# Mutating a minibinder against the catalytic subunit of molybdopterin synthase

A phenylalanine juts from a helix of the target, the molybdopterin synthase catalytic subunit from Actinomycetes, offering its aromatic ring to a binding partner. Nearby lie a long arginine side chain and the edge of a β-strand. A 63-residue minibinder is modelled over this site, with its first helix against the ring and its third strand paired with the target's strand.

Target sequence: MSSTESQPVPASAASAGGPSGPARVLRAEVTHEPISAEELAQRVRDAGAGAVVTFAGVVRDHDQGRGVTGIGYSAHPSADRIVADIAQEAAGRQGVAALGLVHRVGDLVVGDTALAVAVSAAHRAEAFATCGHLVEEVKRRLPVWKRQSFTDGSSQWSNIA

Starting binder sequence: EEEEEEEVRALRRSFPGFRVVSVERLRSRRPSVREYLAVWVDDDGDVYDWPVRLELRRSELRR

Predicted structure:
């Protein structure tokens, strides 16, 4: 004989303070597949969220005054766990409805998206703040390395942090 | 105009661990969508162009 703890929440109660309950993490991973901040933006939409912010880290054609032809990304085996931890920590932030956080690895070319972040929240300030937090935590914690290839045929390794 | 300035300030505040060099509003045909190109520099001197897109519901739009 179980106690009831499943009280229905009135359907109309969601309008006063934005999303209630813990945020949904739609995606938190490192992947070899192409990624899109726009695709994440669609997935994080929420009836209680007045704003969606996305952030895309796109491969540039220029770095350190040299032409870039491509970037190879590799990840430490712990990268999937770390990105999931980052996402779950952010899901507890006030006013956040949903978020997605994906880093691509492998061989990327100019114009490819290496990092995609999307956050939906009650208001734009909360969406911006959480998006920025996710980007900072990725830079600080995610063990991903990049190898840049240049137009002169040389290459260089650097950490994304 | 005033919303744009406030959003740019919010964007700059959102990345306190980064040195934001510039923020440029990109053209958009949809009034509920605002796109910015932020340029920032990390501690290693690497420069990033990061598109930021803001999509607003009617409840967030002014008037």
């Amino acid at each position: 004989m179980s106690s009831t703890e499943s009280q229905p929440v009135p359907a109309s109660a969601a309008s006063a303070g934005g999303p209630s309950g813990p945020a949904r993490v739609l995606r938190a991973e490192v992947t070899h597949e192409p990624i899109s901040a726009e695709e994440l933006a669609q997935r994080v939409r929420d009836a209680g969220a007045g704003a969606v912010v996305t952030f895309a880290g796109v491969v540039r054609d220029h770095d350190q005054g040299r032409g870039v032809t491509g970037i190879g990304y590799s990840a430490h085996p712990s990268a999937d766990r770390i990105v999931a931890d980052i996402a779950q920590e952010a899901a507890g932030r006030q006013g956040v409805a949903a978020l997605g956080l994906v880093h691509r690895v492998g061989d990327l070319v100019v114009g490819d998206t290496a990092l995609a972040v999307a956050v939906s929240a009650a208001h734009r300030a909360e969406a911006f703040a959480t998006c920025g937090h996710l980007v900072e935590e990725v830079k600080r914690r995610l063990p991903v390395w990049k190898r840049q290839s240049f137009t002169d045929g040389s290459s260089q390794w650097s950490n994304i942090a | 105009e005033e919303e744009e300035e406030e959003e740019v300030r919010a964007l700059r505040r959102s990345f306190p661990g980064f040195r934001v060099v510039s923020v440029e509003r990109l053209r958009s045909r949809r009034p509920s969508v605002r796109e910015y190109l932020a340029v920032w520099v990390d501690d290693d001197g690497d420069v990033y162009d990061w598109p930021v897109r803001l999509e607003l519901r009617r409840s967030e739009l002014r008037r």

Every structure and outcome here is computed, and none rests on a binding measurement. Each candidate is made from the reference, the best design so far, and compared with it. All mutations are in the binder.

## Glutamate in place of Asp42, lysine in place of Leu56

In the starting design, Asp42 forms a salt bridge with target Lys139, while Leu56 rests against target Ala51 and Arg124.

Predicted affinity falls sharply, and the reference stands. The candidate cannot be placed reliably on the target, so its contacts are unknown. One plausible cause is that lysine brings a positive charge to a nonpolar contact beside an arginine.

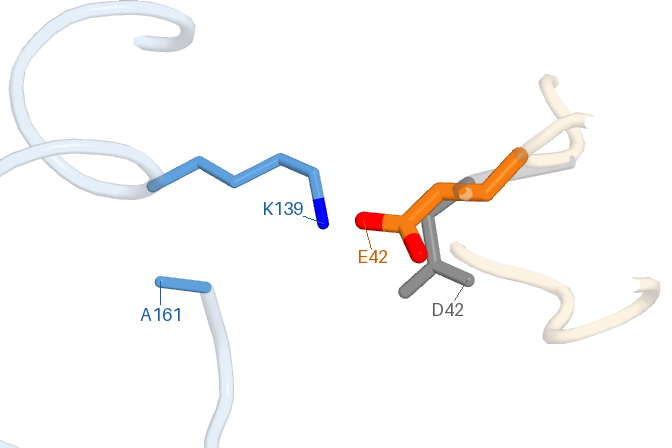
Glutamate in place of Asp42, overlaid on the earlier pose near target Lys139, with the old side chain gray, the new one orange and target residues blue. In every panel, a dashed line is a polar contact in that particular model; the description keeps to bonds found in a majority of the models.

## Glutamate in place of Asp46, tyrosine in place of Leu56

Binder Asp46, on the third strand, pairs with target Lys146 but also lies near the like charge of target Asp63. Leu56 touches target Ala51 and Arg124.

This pair lowers predicted affinity and is dropped. No dependable binding arrangement emerges. Tyrosine may be too bulky for the leucine's space, though this candidate cannot separate the two mutations.

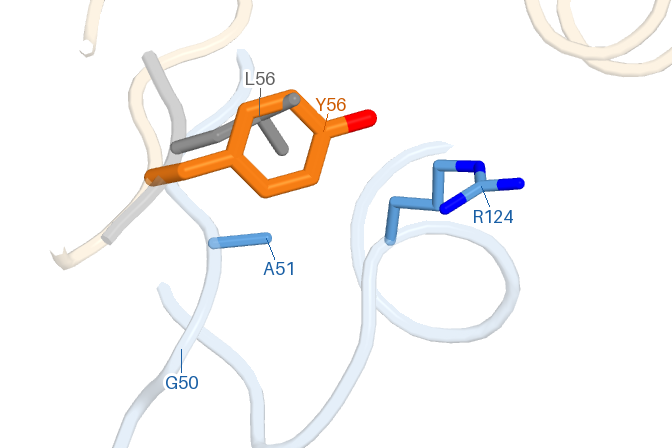
Tyrosine in place of Leu56, with target Gly50, Ala51 and Arg124.

## Alanine in place of Ser14, tyrosine in place of Pro51

Ser14, in the first helix, touches target Phe128 and hydrogen-bonds to its backbone. Pro51, in the third strand, makes a backbone hydrogen bond with target Ala56 and leans on both that residue and target Val58.

Predicted affinity rises, and both mutations enter the reference. Ala14 only grazes the target. Tyr51 keeps the backbone bond and the valine contact, and binder Asp49 gains a backbone bond with target Val58, although two polar contacts elsewhere disappear. Proline lacks an amide hydrogen and fits poorly in strands, so replacing it may improve strand pairing. Alanine may also steady the helix.

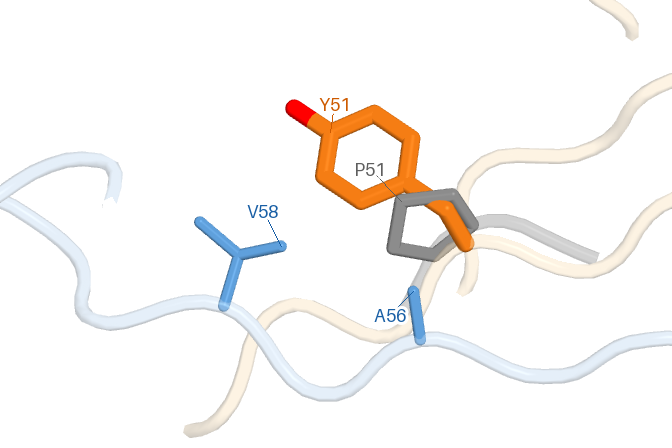
Tyrosine in place of Pro51, with target Ala56 and Val58.

## Arginine in place of Glu55, alanine in place of Glu60

Glu55 forms a salt bridge with target Arg45 and a backbone bond with target Val52. Glu60, in the second helix, touches target Gly50 and hydrogen-bonds to target His123 and Arg124.

The result is a fall in predicted affinity, leaving the reference unchanged. Arg55 keeps the backbone bond but sets one positive charge beside another, and Ala60 retains only the glycine contact. Either change could account for the decline.

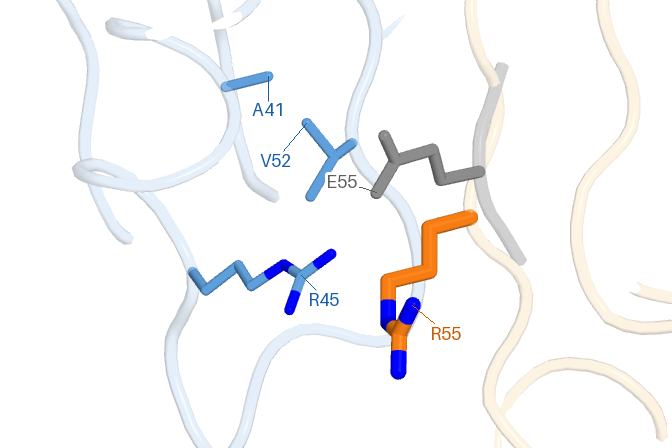
Arginine in place of Glu55, with target Ala41, Arg45 and Val52.

## Leucine in place of both Arg53 and Glu55

Arg53 pairs through its backbone with target Thr54. Glu55 does the same with target Val52, while its side chain attracts target Arg45.

Predicted affinity falls, so neither leucine is kept. The salt bridge and both backbone bonds are gone, with Leu53 making only faint contact and Leu55 lying against target Val52. Side-chain changes can disturb backbone pairing, and these appear to loosen the strand.

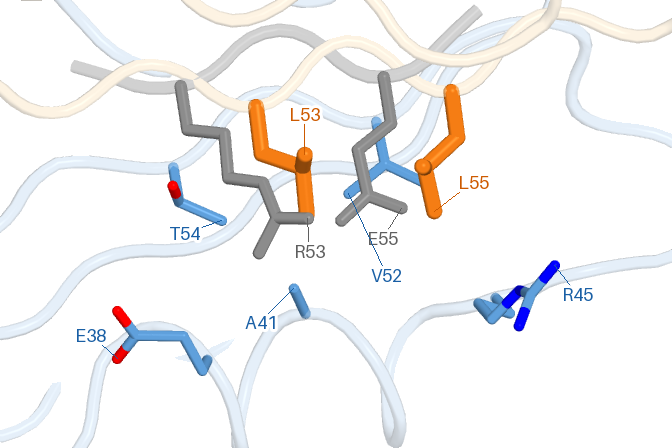
Leucines in place of Arg53 and Glu55, near target Arg45, Val52 and Thr54.

## Arginine in place of Gly17

Gly17 lies in the loop after the first helix, where its backbone hydrogen-bonds to target Glu136.

Predicted affinity is essentially unchanged, and glycine stays. Arg17 preserves the bond and adds salt bridges to target Glu136 and Glu137, but it also approaches target Arg140. That repulsion, or the cost of immobilizing a long, hydrated side chain, may cancel the attraction.

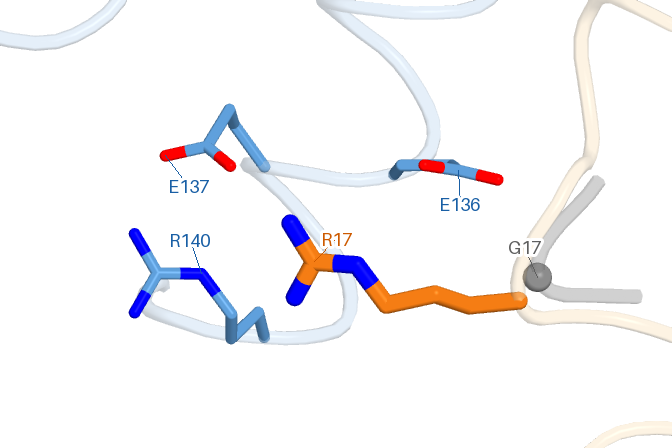
Arginine in place of Gly17, with target Glu136, Glu137 and Arg140.

## Leucine in place of Phe18, lysine in place of Leu54

The loop residue Phe18 covers target Val135, Glu136 and Lys139. Leu54 reaches from the third strand to target Phe128.

A steep fall in predicted affinity rules the pair out, and the binder's position becomes uncertain. Burying a charge near the target's ring is probably costly, and the smaller residue at position 18 may also give up packing.

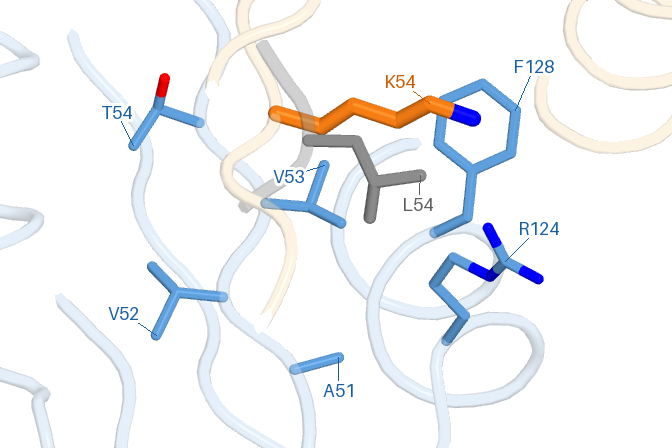
Lysine in place of Leu54, near target Val53, Arg124 and Phe128.

## Leucine in place of Asp42, arginine in place of Tyr51

Asp42, on the second strand, pairs its charge with target Lys139. Tyr51 lies over target Val58 and makes a backbone bond with target Ala56.

With these mutations predicted affinity falls, and the reference holds. Leu42 scarcely reaches the lysine, while Arg51 keeps the backbone bond without the valine contact. Losing the salt bridge, the packing or both may be responsible.

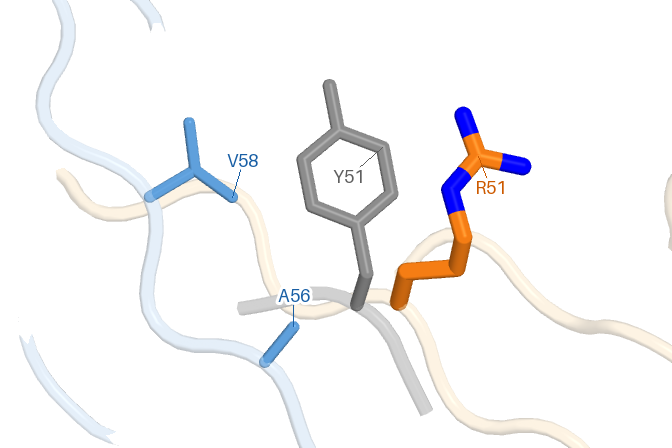
Arginine in place of Tyr51, with target Ala56 and Val58.

## Tryptophan in place of Phe18, alanine in place of Glu55

Phe18 sits against target Val135, Glu136 and Lys139, and Glu55 engages target Arg45 and Val52.

Predicted affinity falls, and the candidate is set aside. Trp18 keeps the same partners and adds a hydrogen bond to target Glu136, whereas Ala55 loses its salt bridge and backbone pairing. The contacts cast more suspicion on alanine, without clearing the larger ring.

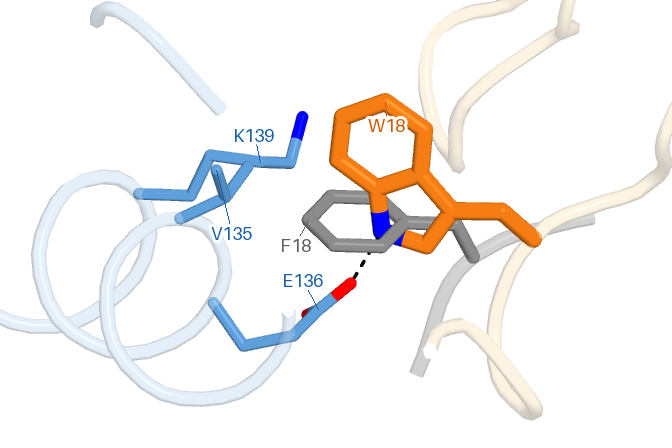
Tryptophan in place of Phe18, with target Val135, Glu136 and Lys139.

## Glutamate in place of Asp46, isoleucine in place of Val47

In the current reference, binder Asp46 hydrogen-bonds to target Gln64 near target Asp63. Val47 touches target Arg60 and bonds through its backbone to target Asp63.

Predicted affinity holds about level, so the reference stays. Glu46 now lies against target Lys146, and Ile47 still meets the arginine. These conservative mutations seem tolerated, which suggests that Tyr56 was the burden when it accompanied Glu46 earlier.

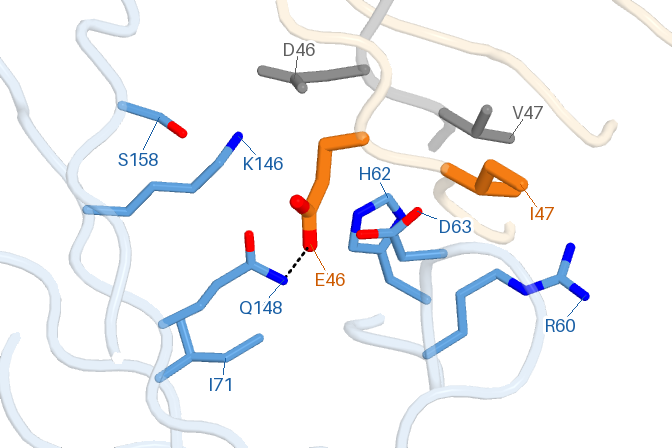
Glutamate in place of Asp46 and isoleucine in place of Val47, near target Arg60, Asp63 and Lys146.

## Tryptophan in place of Leu11, isoleucine in place of Leu56

Leu11 presses on target Phe128 from the first helix, and Leu56 fits against target Ala51 and Arg124.

Neither mutation is retained, because predicted affinity falls. Trp11 still meets the ring, but Ile56 only brushes target Gly50 and Arg124. Isoleucine branches closer to the backbone than leucine, so shape may matter here as well as hydrophobicity. Tryptophan's bulk could also contribute.

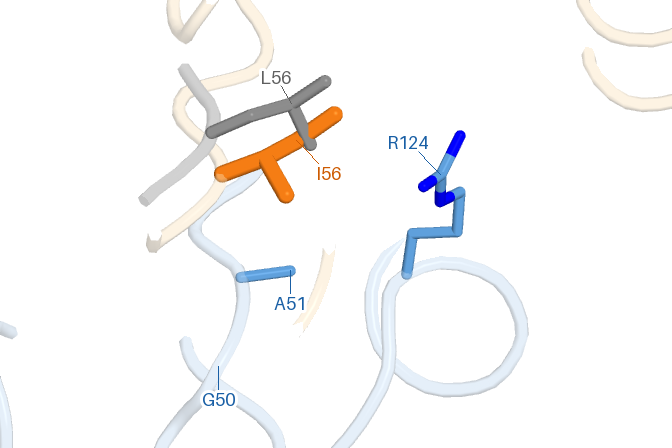
Isoleucine in place of Leu56, with target Gly50, Ala51 and Arg124.

## Glutamate in place of Asp42, glycine in place of Tyr51

Asp42 bridges to target Lys139, while Tyr51 contacts target Ala56 and Val58.

Predicted affinity falls below that of the reference, which is kept. Glu42 preserves the salt bridge, hinting that Lys56 was the main problem in the first candidate. Gly51 keeps its backbone bond but loses the valine contact and may make the strand too flexible. Binder Gly17 and Phe18 also lose contact with target Glu136.

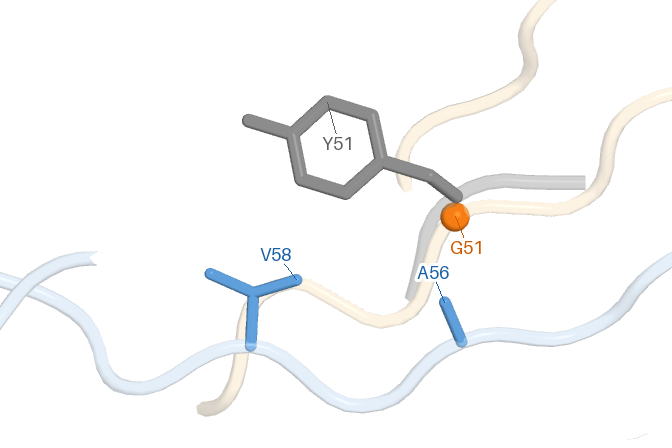
Glycine in place of Tyr51, with target Ala56 and Val58.

## Serine in place of Asp49, histidine in place of Leu54

Asp49 makes a salt bridge with target Arg60 and a backbone bond with target Val58. Leu54 adjoins target Phe128.

Here predicted affinity falls a long way, and the pair is discarded. There is no trustworthy model of the complex. Serine cannot supply the negative charge, and a second large loss involving a polar residue at position 54 suggests that this spot needs a nonpolar one.

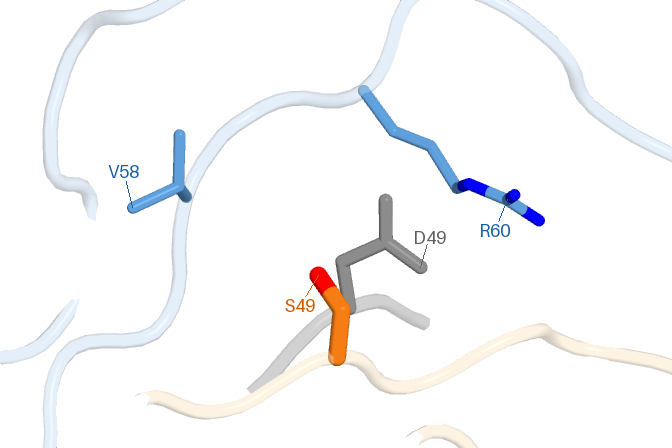
Serine in place of Asp49, overlaid on the earlier pose beside target Val58 and Arg60.

## Asparagine in place of Asp46, serine in place of Arg57

Binder Asp46 bonds to target Gln64 close to the negative target Asp63. Arg57, just past the third strand, pairs with the backbone of target Gly50 and also bonds to the backbones of the target's own Asp46 and Ala49.

Predicted affinity rises, making this candidate the reference. Ser57 keeps the pairing and adds another hydrogen bond to target Gly50. Asn46 lightly touches target Lys146 and Gln148, and binder Asp42 loses its salt bridge. The compact serine bond may help. So may reduced repulsion, although Glu46 also escaped the close like-charge contact without a gain.

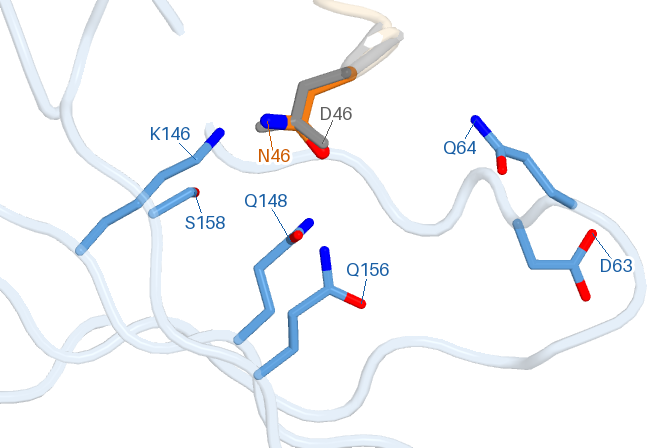
Asparagine in place of binder Asp46, near target Asp63, Gln64, Lys146 and Gln148.

## Tyrosine in place of Arg63

Arg63 ends the binder chain and makes only glancing contact with target His123 and Arg124.

This mutation brings a fall in predicted affinity, so arginine remains. Tyr63 finds no lasting partner on the target. Such sparse contacts do not explain the loss.

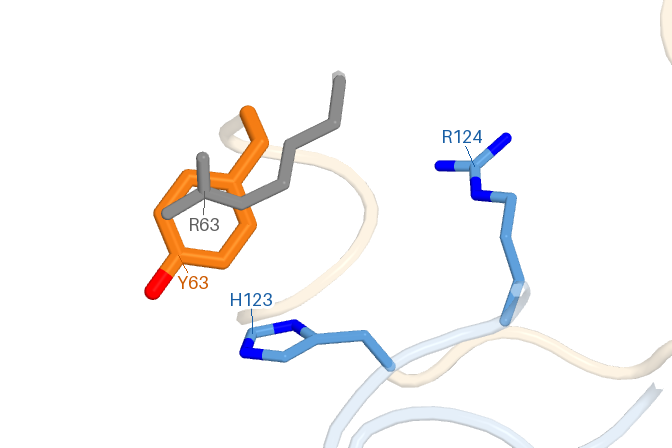
Tyrosine in place of Arg63, with target His123 and Arg124.

## Histidine in place of Ser57, alanine in place of Leu61

Ser57 bonds to target Gly50 through both backbone and side chain. Leu61, in the second helix, just reaches target Arg124.

Predicted affinity falls, and the reference is unaltered. His57 loses the side-chain bond, Ala61 has no stable contact, and binder Leu56 slips off target Ala51. The result fits a useful role for serine, though shortening Leu61 may matter too.

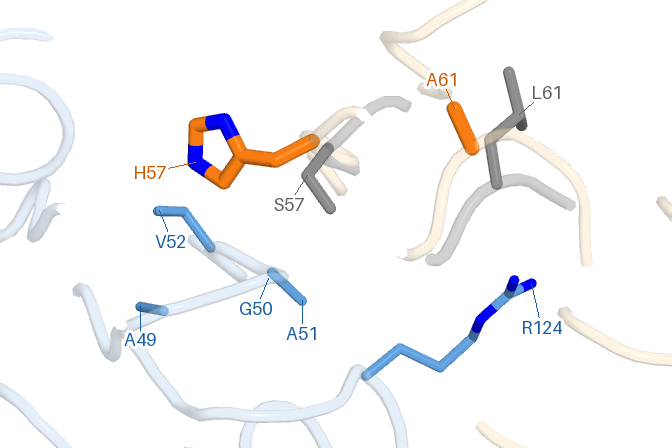
Histidine in place of Ser57 and alanine in place of Leu61, near target Gly50, Ala51 and Arg124.

## Leucine in place of Ala10

Ala10 sits in the first helix and has no consistent contact with the target.

Predicted affinity rises, and leucine is carried forward. Leu10 reaches target Arg124, Ala125 and Phe128, while binder Glu7 and Glu60 also settle against that arginine. As the only mutation, it earns the credit, probably by filling space beside the ring that alanine leaves empty.

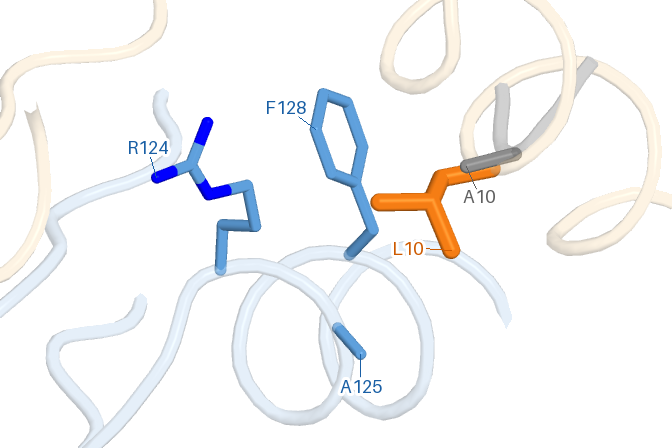
Leucine in place of Ala10, with target Arg124, Ala125 and Phe128.

## Histidine in place of Leu11

Leu11, next along the helix, lies against target Phe128.

Predicted affinity falls sharply, so leucine stays. His11 still touches the ring, but packing is lost between binder Glu7 and target Arg124, and between binder Tyr48 and target Lys146. A polar ring probably suits this hydrophobic cluster poorly, even when it stays in contact. The earlier decline with tryptophan would also fit a preference for leucine's shape.

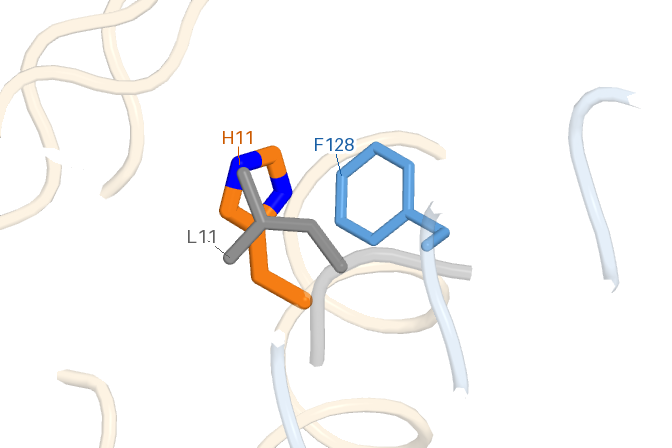
Histidine in place of Leu11, with target Phe128.

## Threonine in place of Val47, alanine in place of Glu60

Val47 contacts target Arg60 and Asp63. Glu60 now lies against target Gly50, His123 and Arg124, with hydrogen bonds to the latter two and a salt bridge to the arginine.

The pair is rejected as predicted affinity falls. Thr47 trades its packing for a hydrogen bond to target Arg60, and Ala60 keeps only the glycine contact. Both candidates carrying Ala60 lose ground, which suggests that the glutamate's polar network matters.

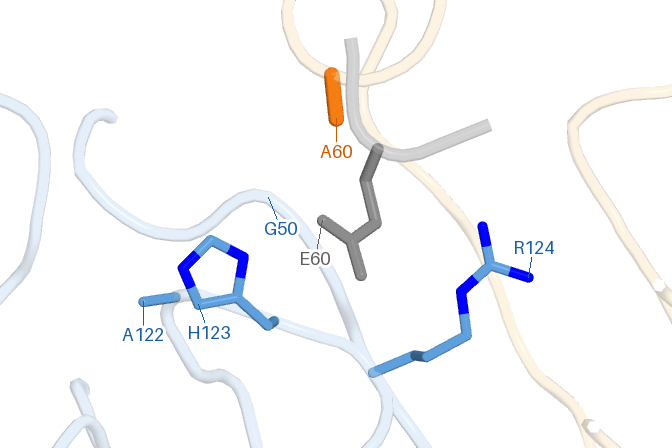
Alanine in place of Glu60, near target Gly50, His123 and Arg124.

## The resulting design

The best design is the candidate that introduces Leu10. It also carries Ala14, Asn46, Tyr51 and Ser57. Its predicted affinity is far above that of the starting binder, and its interface is modelled with confidence.

Final binder sequence: EEEEEEEVRLLRRAFPGFRVVSVERLRSRRPSVREYLAVWVDDDGNVYDWYVRLELSRSELRR

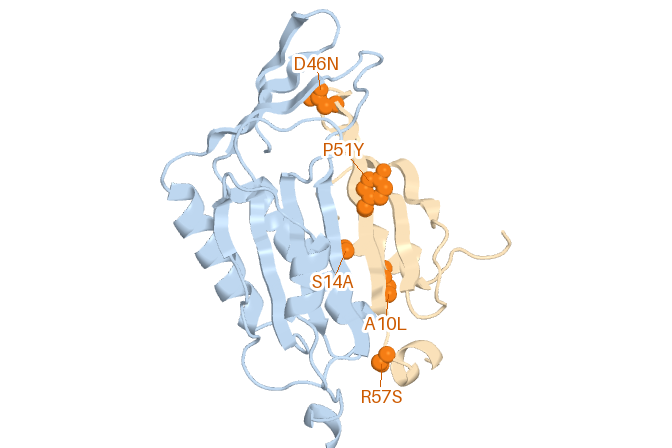
The whole final complex, with the target pale blue, the binder pale orange and side chains that differ from the start as orange spheres.

## What this target wants from a binder

The predictions favor a nonpolar cluster around target Phe128, built from binder Leu10, Leu11 and Leu54, with Ala14 alongside. Positions 10 and 11 have the clearest evidence, because each is changed alone. Binder Phe15, Phe18 and Trp50 extend the packing over target Val135.

They also favor a third strand paired with the target's backbone, with tyrosine at binder position 51 over target Val58, leucine at 56 and a small hydrogen-bonding serine at 57. Acidic side chains suit the target's arginines: binder Asp49 faces target Arg60, binder Glu55 faces target Arg45, and binder Glu7 and Glu60 face target Arg124. Neutral Asn46 fits near target Asp63. These preferences rest on modelled contacts and paired mutations, so they are less certain.

The predictions argue against polar or charged side chains at binder positions 11, 54 and 56, against reshaping Leu56, and against removing Glu55, Glu60 or the ring at 51. Extra salt bridges from position 17 bring no clear predicted gain, whereas added nonpolar contact beside target Phe128 does.